# Substitutions in a minibinder against a DUF1844 domain-containing protein

Target, a DUF1844 domain-containing protein from an Armatimonadota bacterium: MANEQQARPADVNEILMEMTQLMATMAWQKMGLQPDMATGQIHKDVQQAKTAVDVAAALAGFLEPQLDDDDRRQLRNMVSDLRINYVQQAGEGR

Starting binder: SSLYLRFMRPQQEAGNLAQELQKIGDEEEIEKIIDRVHKLIKILRKLLAEAREEGDEEIEELIEELIEAFRKLAKEARERLKKVRSQ

Modelled complex:
Amino acid sequence: MANEQQARPADVNEILMEMTQLMATMAWQKMGLQPDMATGQIHKDVQQAKTAVDVAAALAGFLEPQLDDDDRRQLRNMVSDLRINYVQQAGEGR
Amino acid sequence: SSLYLRFMRPQQEAGNLAQELQKIGDEEEIEKIIDRVHKLIKILRKLLAEAREEGDEEIEELIEELIEAFRKLAKEARERLKKVRSQ
């Protein structure tokens, strides 16, 4: 058995990465731009989309200082696109 | 870079492509979306292989679901293309 498979103390930064990714996933799904994980179908809900975008952006803010320049830029671009697509799907700011 | 961070880029592109398809009526642009989808599925299959080697079931499931989301998007784009070509 490979030793890298043994239990290790939880790393907050790894969990933060996973939470940020999961909330971004929820944001895309609730915008109606990706199928719902539970049903495999589109279930647009712009109120939940707004919550997911705002939380993803907040989590990303805590994650950014820990990333190298390329990863930080990629994360910022993703958050920016979440916001842009949310506005389009909610019909605000046109 | 973490598998979770590397997953976010194709997921972002899937969302952007789905939004673009909502607006597109141009045959050429629909064809470009289909091509981009196929390329992204190829990238995701490589990422899935890496996730399987690491044994991270959570990210494996997310990658598999995103591949399926791209397949559905490509199907929608092809159906849209048929309508545009028959006008």

All structures and binding outcomes here were computed, and none was measured.

## 1. p.Tyr4Asn

Tyr4, in the binder's first helix, packed against target Glu18 and Gln21. Given p.Tyr4Asn, the candidate was expected to fall far short of the parent, the starting design, in binding. No reliable bound structure emerged. Asparagine was probably too short to cover that stretch of target helix.

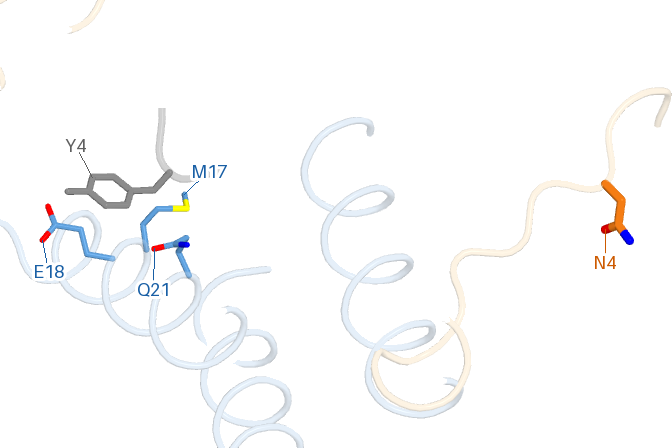
Close-up of p.Tyr4Asn overlaid on the parent's pose near target Met17, Glu18 and Gln21, with the old side chain gray, the new one orange and target residues blue. Dashes in these pictures mark polar contacts in a single prediction; the text follows the consensus of the predictions, so the two can differ.

## 2. p.Arg9Gln

Arg9, also in the first helix, only grazed target Gln74. With p.Arg9Gln, predicted binding persisted essentially unchanged, and the parent stayed. Glutamine made equally marginal contact, suggesting that the positive charge contributed little.

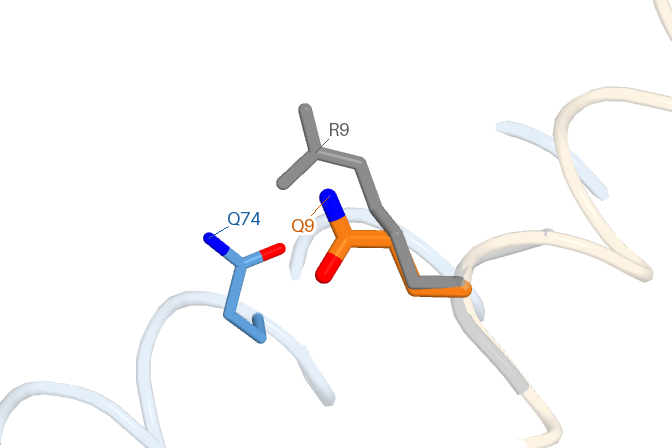
The p.Arg9Gln substitution beside target Gln74.

## 3. p.Ser1Ala

Ser1, at the binder's N-terminus, hydrogen-bonded to target Asp71. The p.Ser1Ala substitution was best thought of as neutral for modelled binding, and was not kept. Alanine lacked the hydroxyl and merely brushed Asp71, so this bond, at a probably mobile chain end, seemed dispensable.

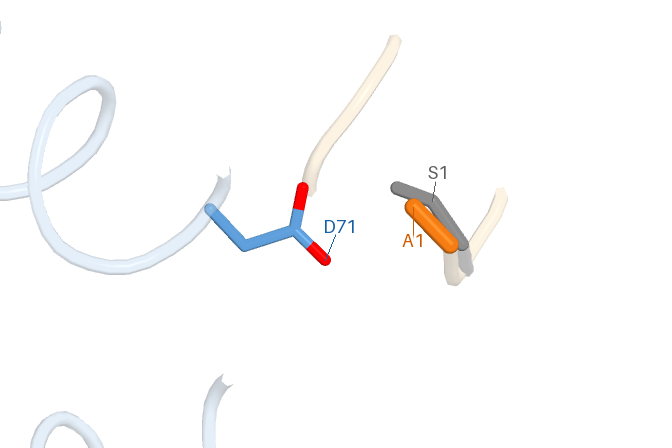
The p.Ser1Ala substitution beside target Asp71.

## 4. p.Gly15Ala

Gly15, in the first helix, lightly touched target Trp28, Leu33 and Asn85. Through p.Gly15Ala the binder gained a methyl group, and its predicted affinity fell sharply, leaving the parent in place.

Alanine packed on Trp28 and Leu33, and binder Met8 shifted from target Thr20 and Gln21 to Met78. Binder Gln11 stopped packing on target Thr25, although binder Gln19 gained a hydrogen bond to Asn85. The methyl probably wedged the helix out of its seat.

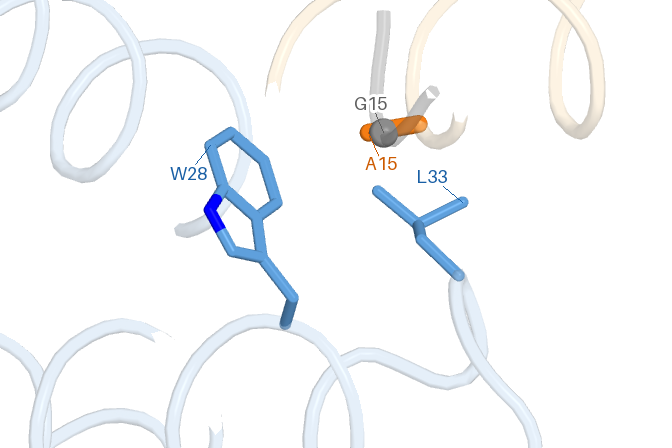
The p.Gly15Ala substitution with target Trp28 and Leu33.

## 5. p.Leu62His

Leu62, in the binder's third helix, packed on target Met37. Given p.Leu62His, the candidate was expected to surpass the parent in binding, and it became the new parent.

Histidine kept the Met37 contact and added a hydrogen bond to target Gln21. A ring able both to pack and to hydrogen-bond apparently suited this partly polar surface. The gain came despite binder Gln12 losing its bond to the target's Asn77 backbone, and binder Gln19 its packing on target Gln88.

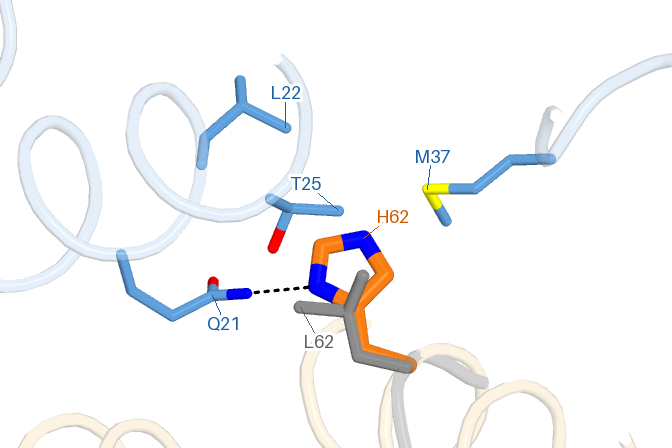
The p.Leu62His substitution among target Gln21, Leu22, Thr25 and Met37.

## 6. p.Gln11Asp

Gln11, in the first helix, packed on target Thr25 and Trp28 and hydrogen-bonded to Thr25, while its backbone bonded to target Gln34. With p.Gln11Asp, predicted binding deteriorated severely, and the candidate was dropped. It could not be docked with confidence. Aspartate was shorter and lacked a side-chain donor, and its charge probably sat poorly beside the tryptophan.

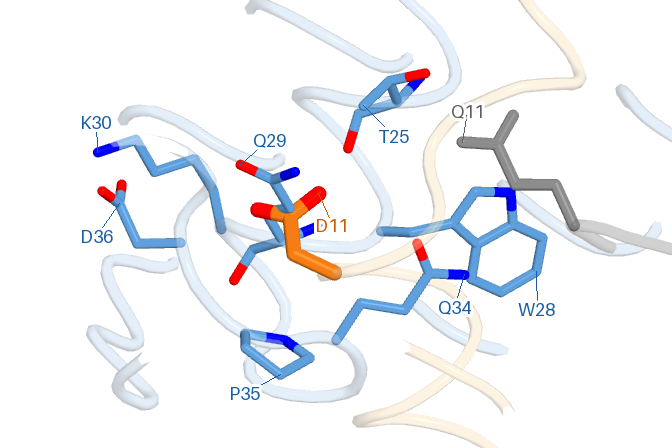
The p.Gln11Asp substitution on the parent's pose, near target Thr25, Trp28 and Gln34.

## 7. p.Lys72Thr

Lys72, in the third helix, hydrogen-bonded to the backbone of target Gly40. The p.Lys72Thr substitution counted as neutral for computed binding and was not adopted. Threonine made no lasting target contact, so the lysine's bond to this loop was probably worth little.

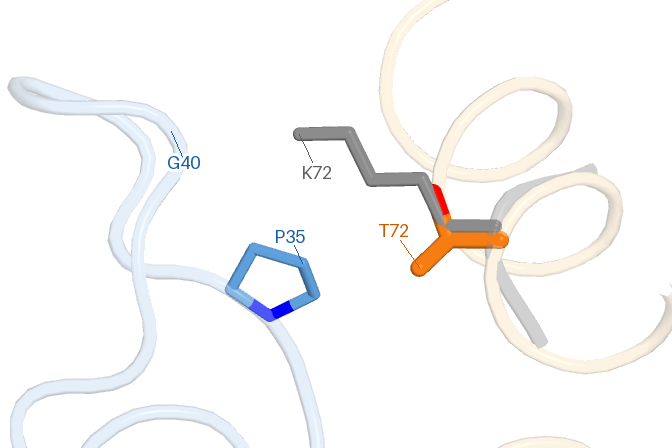
The p.Lys72Thr substitution with target Pro35 and Gly40.

## 8. p.Leu66Val

Leu66, in the third helix, scarcely reached target Gln34. Through p.Leu66Val this side chain was shortened, and predicted affinity fell steeply, so leucine stayed.

Valine still grazed Gln34, while binder Arg9 gained packing on target Gln74 and binder Gln11 a hydrogen bond to Gln34. These contacts did not explain the loss. A smaller, β-branched residue may have disturbed the binder's own helical packing.

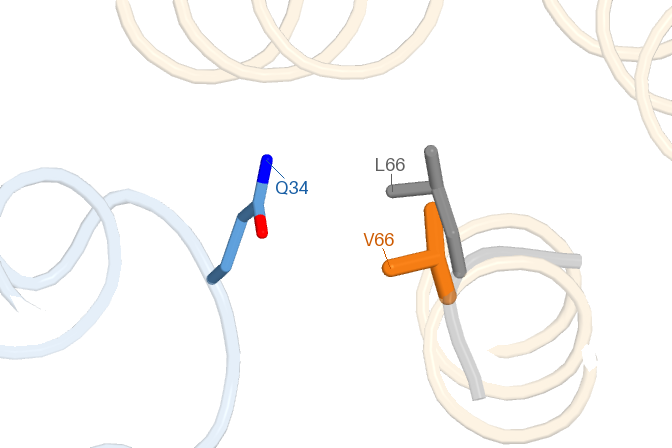
The p.Leu66Val substitution beside target Gln34.

## 9. p.Gln11Gly

Binder Gln11 lay against target Thr25 and Trp28, with hydrogen bonds to Thr25 and Gln34. Given p.Gln11Gly, the candidate was expected to bind far less well than the parent, and was discarded. No convincing complex was found. Glycine removed all side-chain packing and bonding here and may also have loosened the helix.

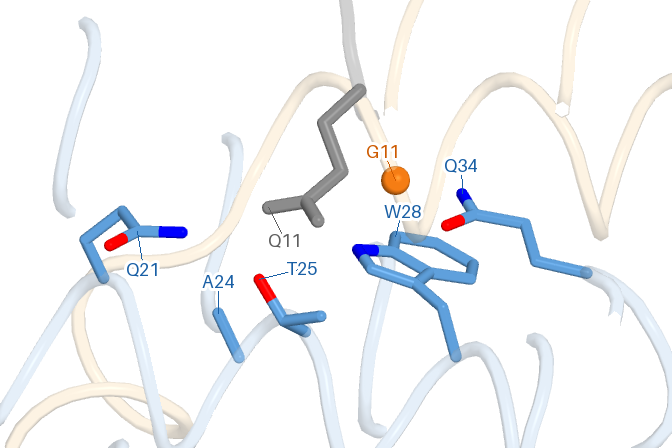
The p.Gln11Gly substitution on the parent's pose, near target Thr25, Trp28 and Gln34.

## 10. p.Arg9Val

In the current parent, binder Arg9 had no persistent target contact. With p.Arg9Val, modelled binding remained about the same, and arginine stayed. Valine packed on target Gln74 without evident benefit. Together with the glutamine result, this suggested a tolerant, peripheral position.

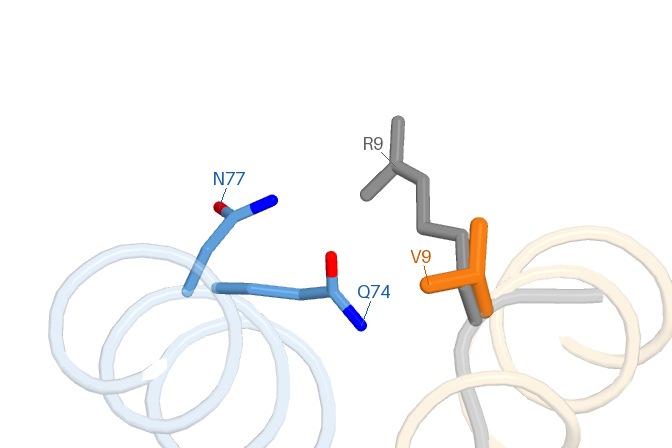
The p.Arg9Val substitution with target Gln74 and Asn77.

## 11. p.Gly15Ser

Binder Gly15 just touched target Trp28, Leu33, Gln34 and Asn85. The p.Gly15Ser substitution amounted to a major downgrade in predicted binding and was rejected.

Serine packed on Trp28 and Leu33 and hydrogen-bonded to Gln34, but binder Leu5 lost its packing on target Met17. As with alanine, local gains came with losses further along the helix, implying too little room for a side chain.

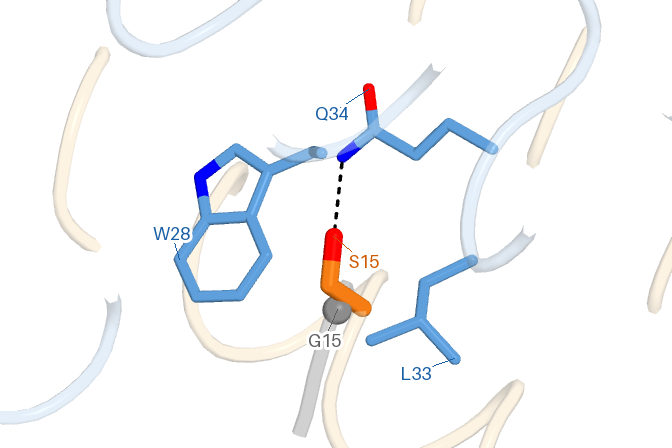
The p.Gly15Ser substitution with target Trp28, Leu33 and Gln34.

## 12. p.Ala69Leu

Ala69, in the third helix, packed on Pro35 in a target loop. Through p.Ala69Leu this residue was enlarged, and computed affinity fell heavily, so the parent stood.

Leucine packed on target Gln34 and Pro35, and binder Arg9 and Gln12 gained contacts with target Gln74. However, binder His62 and Lys72 lost their hydrogen bonds to target Gln21 and Gly40, respectively. The extra bulk probably pushed the third helix away.

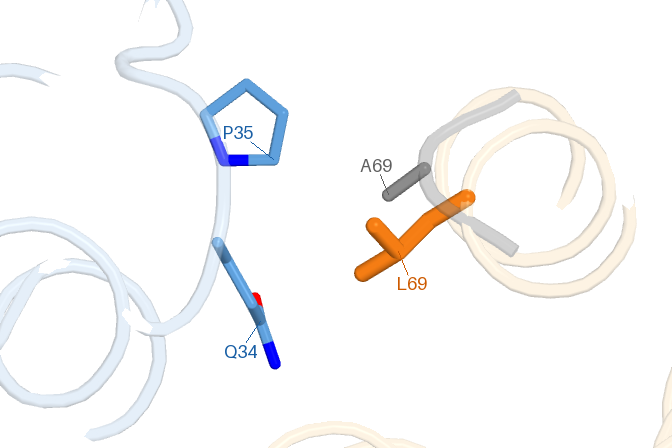
The p.Ala69Leu substitution with target Gln34 and Pro35.

## 13. p.Ser1Ala

Binder Ser1 still hydrogen-bonded to target Asp71 in the His62 parent. Given p.Ser1Ala in this background, the candidate was expected to roughly equal the parent in binding, and did not replace it. Alanine hardly touched Asp71, while binder Leu5 gained packing on target Gln74. The terminal bond again looked expendable.

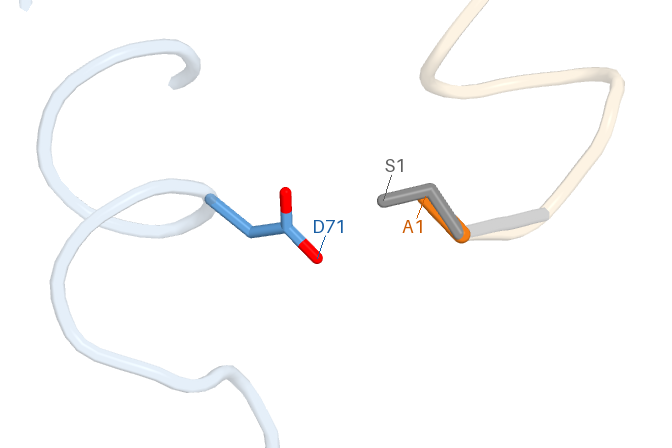
The p.Ser1Ala substitution in the His62 background, beside target Asp71.

## 14. p.Ser1Tyr

Here p.Ser1Tyr replaced the same serine, the partner of target Asp71, with an aromatic residue. Predicted binding deteriorated, and serine stayed.

Tyrosine only skimmed Asp71, while binder Gln19 regained packing on target Gln88. Since alanine had lost the hydrogen bond without penalty, the ring's bulk was the likelier cause, though the contacts did not establish this.

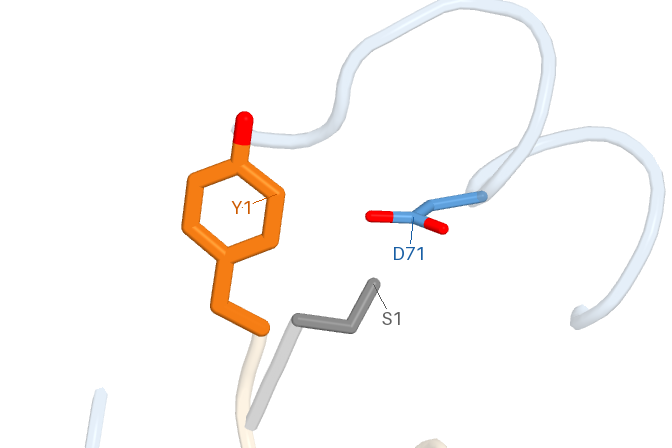
The p.Ser1Tyr substitution beside target Asp71.

## 15. p.Ala69Ile

Binder Ala69 rested its methyl group on target Pro35. The p.Ala69Ile substitution proved a large downgrade in modelled binding and was set aside.

Isoleucine still packed on Pro35 and binder Arg9 gained packing on target Gln74, but binder Lys72 lost its bond to target Gly40. That bond had seemed dispensable, so its loss was more likely a symptom of crowding, as with leucine, than the cause.

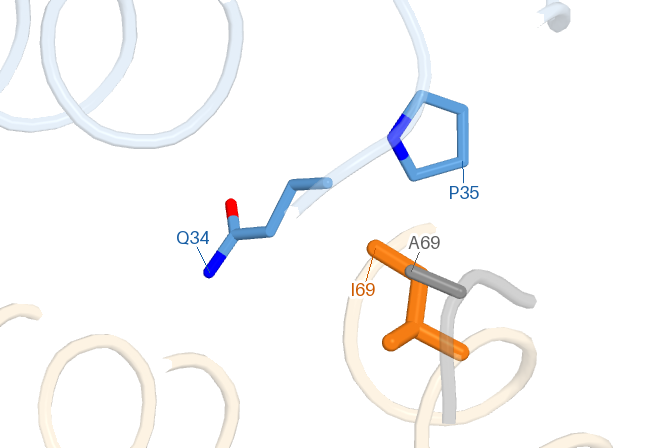
The p.Ala69Ile substitution with target Gln34 and Pro35.

## 16. p.Glu65Arg

Glu65, in the third helix, packed on target Met37. Through p.Glu65Arg its charge was reversed, and predicted affinity held steady, so the parent remained.

Arginine kept that packing and hydrogen-bonded to the Met37 backbone, while binder Leu5 lost packing on target Asp71. The aliphatic stem common to both residues probably mattered more than the charge.

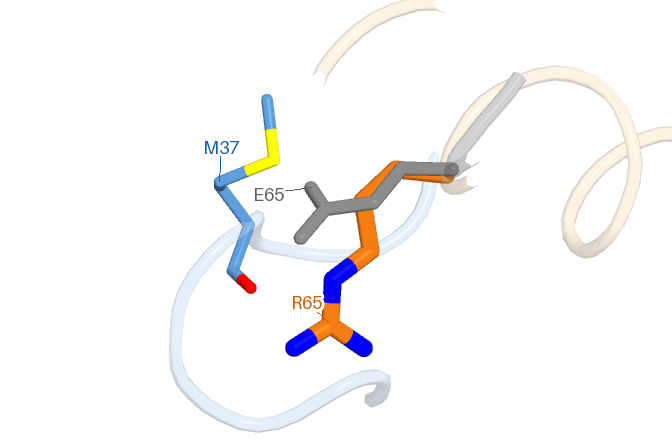
The p.Glu65Arg substitution beside target Met37.

## 17. p.Gln11Arg

Binder Gln11 contacted target Thr25, Trp28 and Gln34. Given p.Gln11Arg, the candidate was expected to fall far below the parent in binding, and was not kept. Its placement on the target was uncertain. Arginine could donate hydrogen bonds, but was probably too long, and its charge too costly to bury.

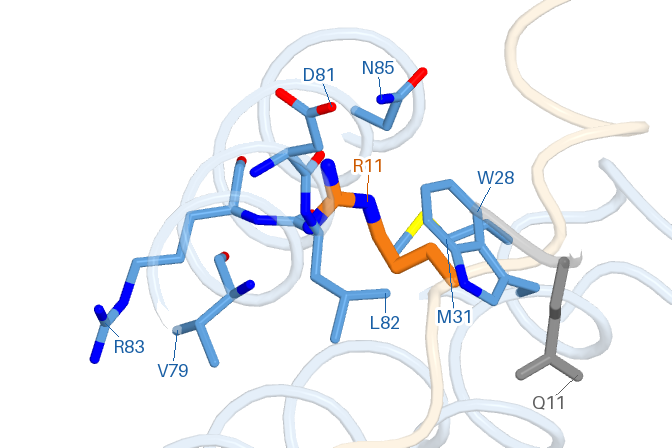
The p.Gln11Arg substitution on the parent's pose, with target residues including Trp28, Met31 and Asp81.

## 18. p.Gln11Phe

Next, p.Gln11Phe put an aromatic ring in place of the amide that bonded to target Thr25 beside Trp28. Computed binding deteriorated drastically, and glutamine stayed. Again no dependable binding mode appeared. Smaller, larger, charged and hydrophobic replacements had all fared badly, suggesting that the site needed both glutamine's size and its neutral polarity.

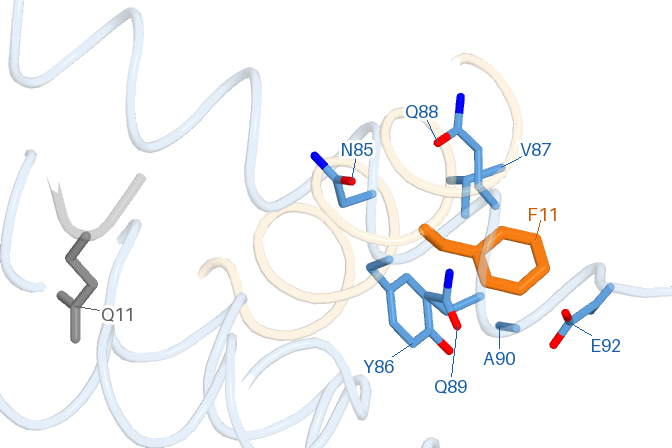
The p.Gln11Phe substitution on the parent's pose, with target residues including Asn85, Tyr86 and Gln88.

## 19. p.Tyr4Arg

In this parent, binder Tyr4 packed on target Met17, Glu18 and Gln21. The p.Tyr4Arg substitution came out as an upgrade in predicted binding and was carried forward.

Arginine kept all that packing and added a hydrogen bond to Gln21, while binder Gln11 gained one to target Gln34. Unlike asparagine, it apparently had the reach to replace tyrosine. Its charge may also have complemented Glu18, although no salt bridge was seen.

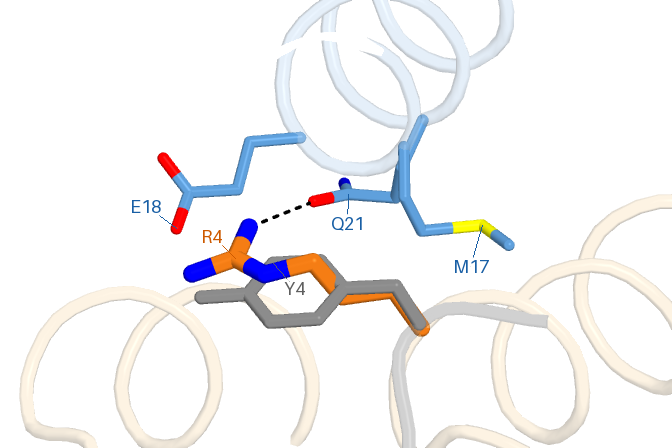
The p.Tyr4Arg substitution with target Met17, Glu18 and Gln21.

## What the predictions favored

The best design carried p.Leu62His and p.Tyr4Arg, had a confidently modelled interface and was predicted to bind better than the start.

Final binder: SSLRLRFMRPQQEAGNLAQELQKIGDEEEIEKIIDRVHKLIKILRKLLAEAREEGDEEIEEHIEELIEAFRKLAKEARERLKKVRSQ

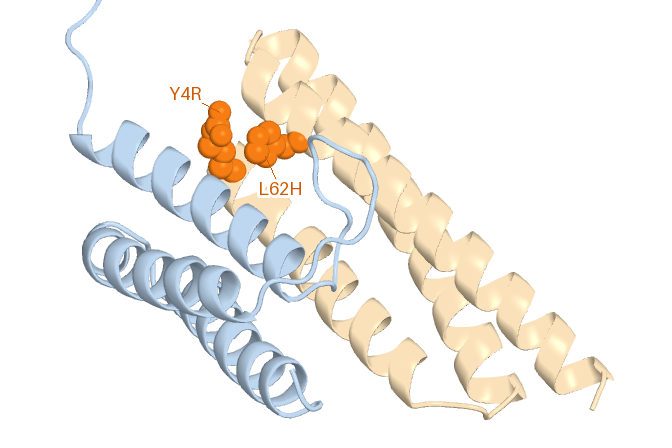
The final complex, with the target pale blue, the binder pale orange and the side chains differing from the start as orange spheres.

The binder's first helix carried most of the modelled interface. The predictions favored a long side chain at position 4, across target Met17, Glu18 and Gln21, and glutamine at 11, against target Thr25 and Trp28. On the third helix they favored histidine at 62, beside target Met37. Both retained substitutions preserved packing while adding a hydrogen bond to target Gln21. Binder Leu5, Phe7, Met8, Gln12, Asn16, Gln19 and Gln22 were among the other contacts, but were never varied.

Tight spots favored small residues: glycine at binder position 15, facing target Trp28 and Leu33, and alanine at 69, against target Pro35. Binder positions 9, 65 and 72 tolerated the changes tried, and position 1 accepted alanine. The predictions argued against replacing Gln11, shortening residues 4 or 66, placing tyrosine at 1, or enlarging 15 or 69, even where doing so added contacts.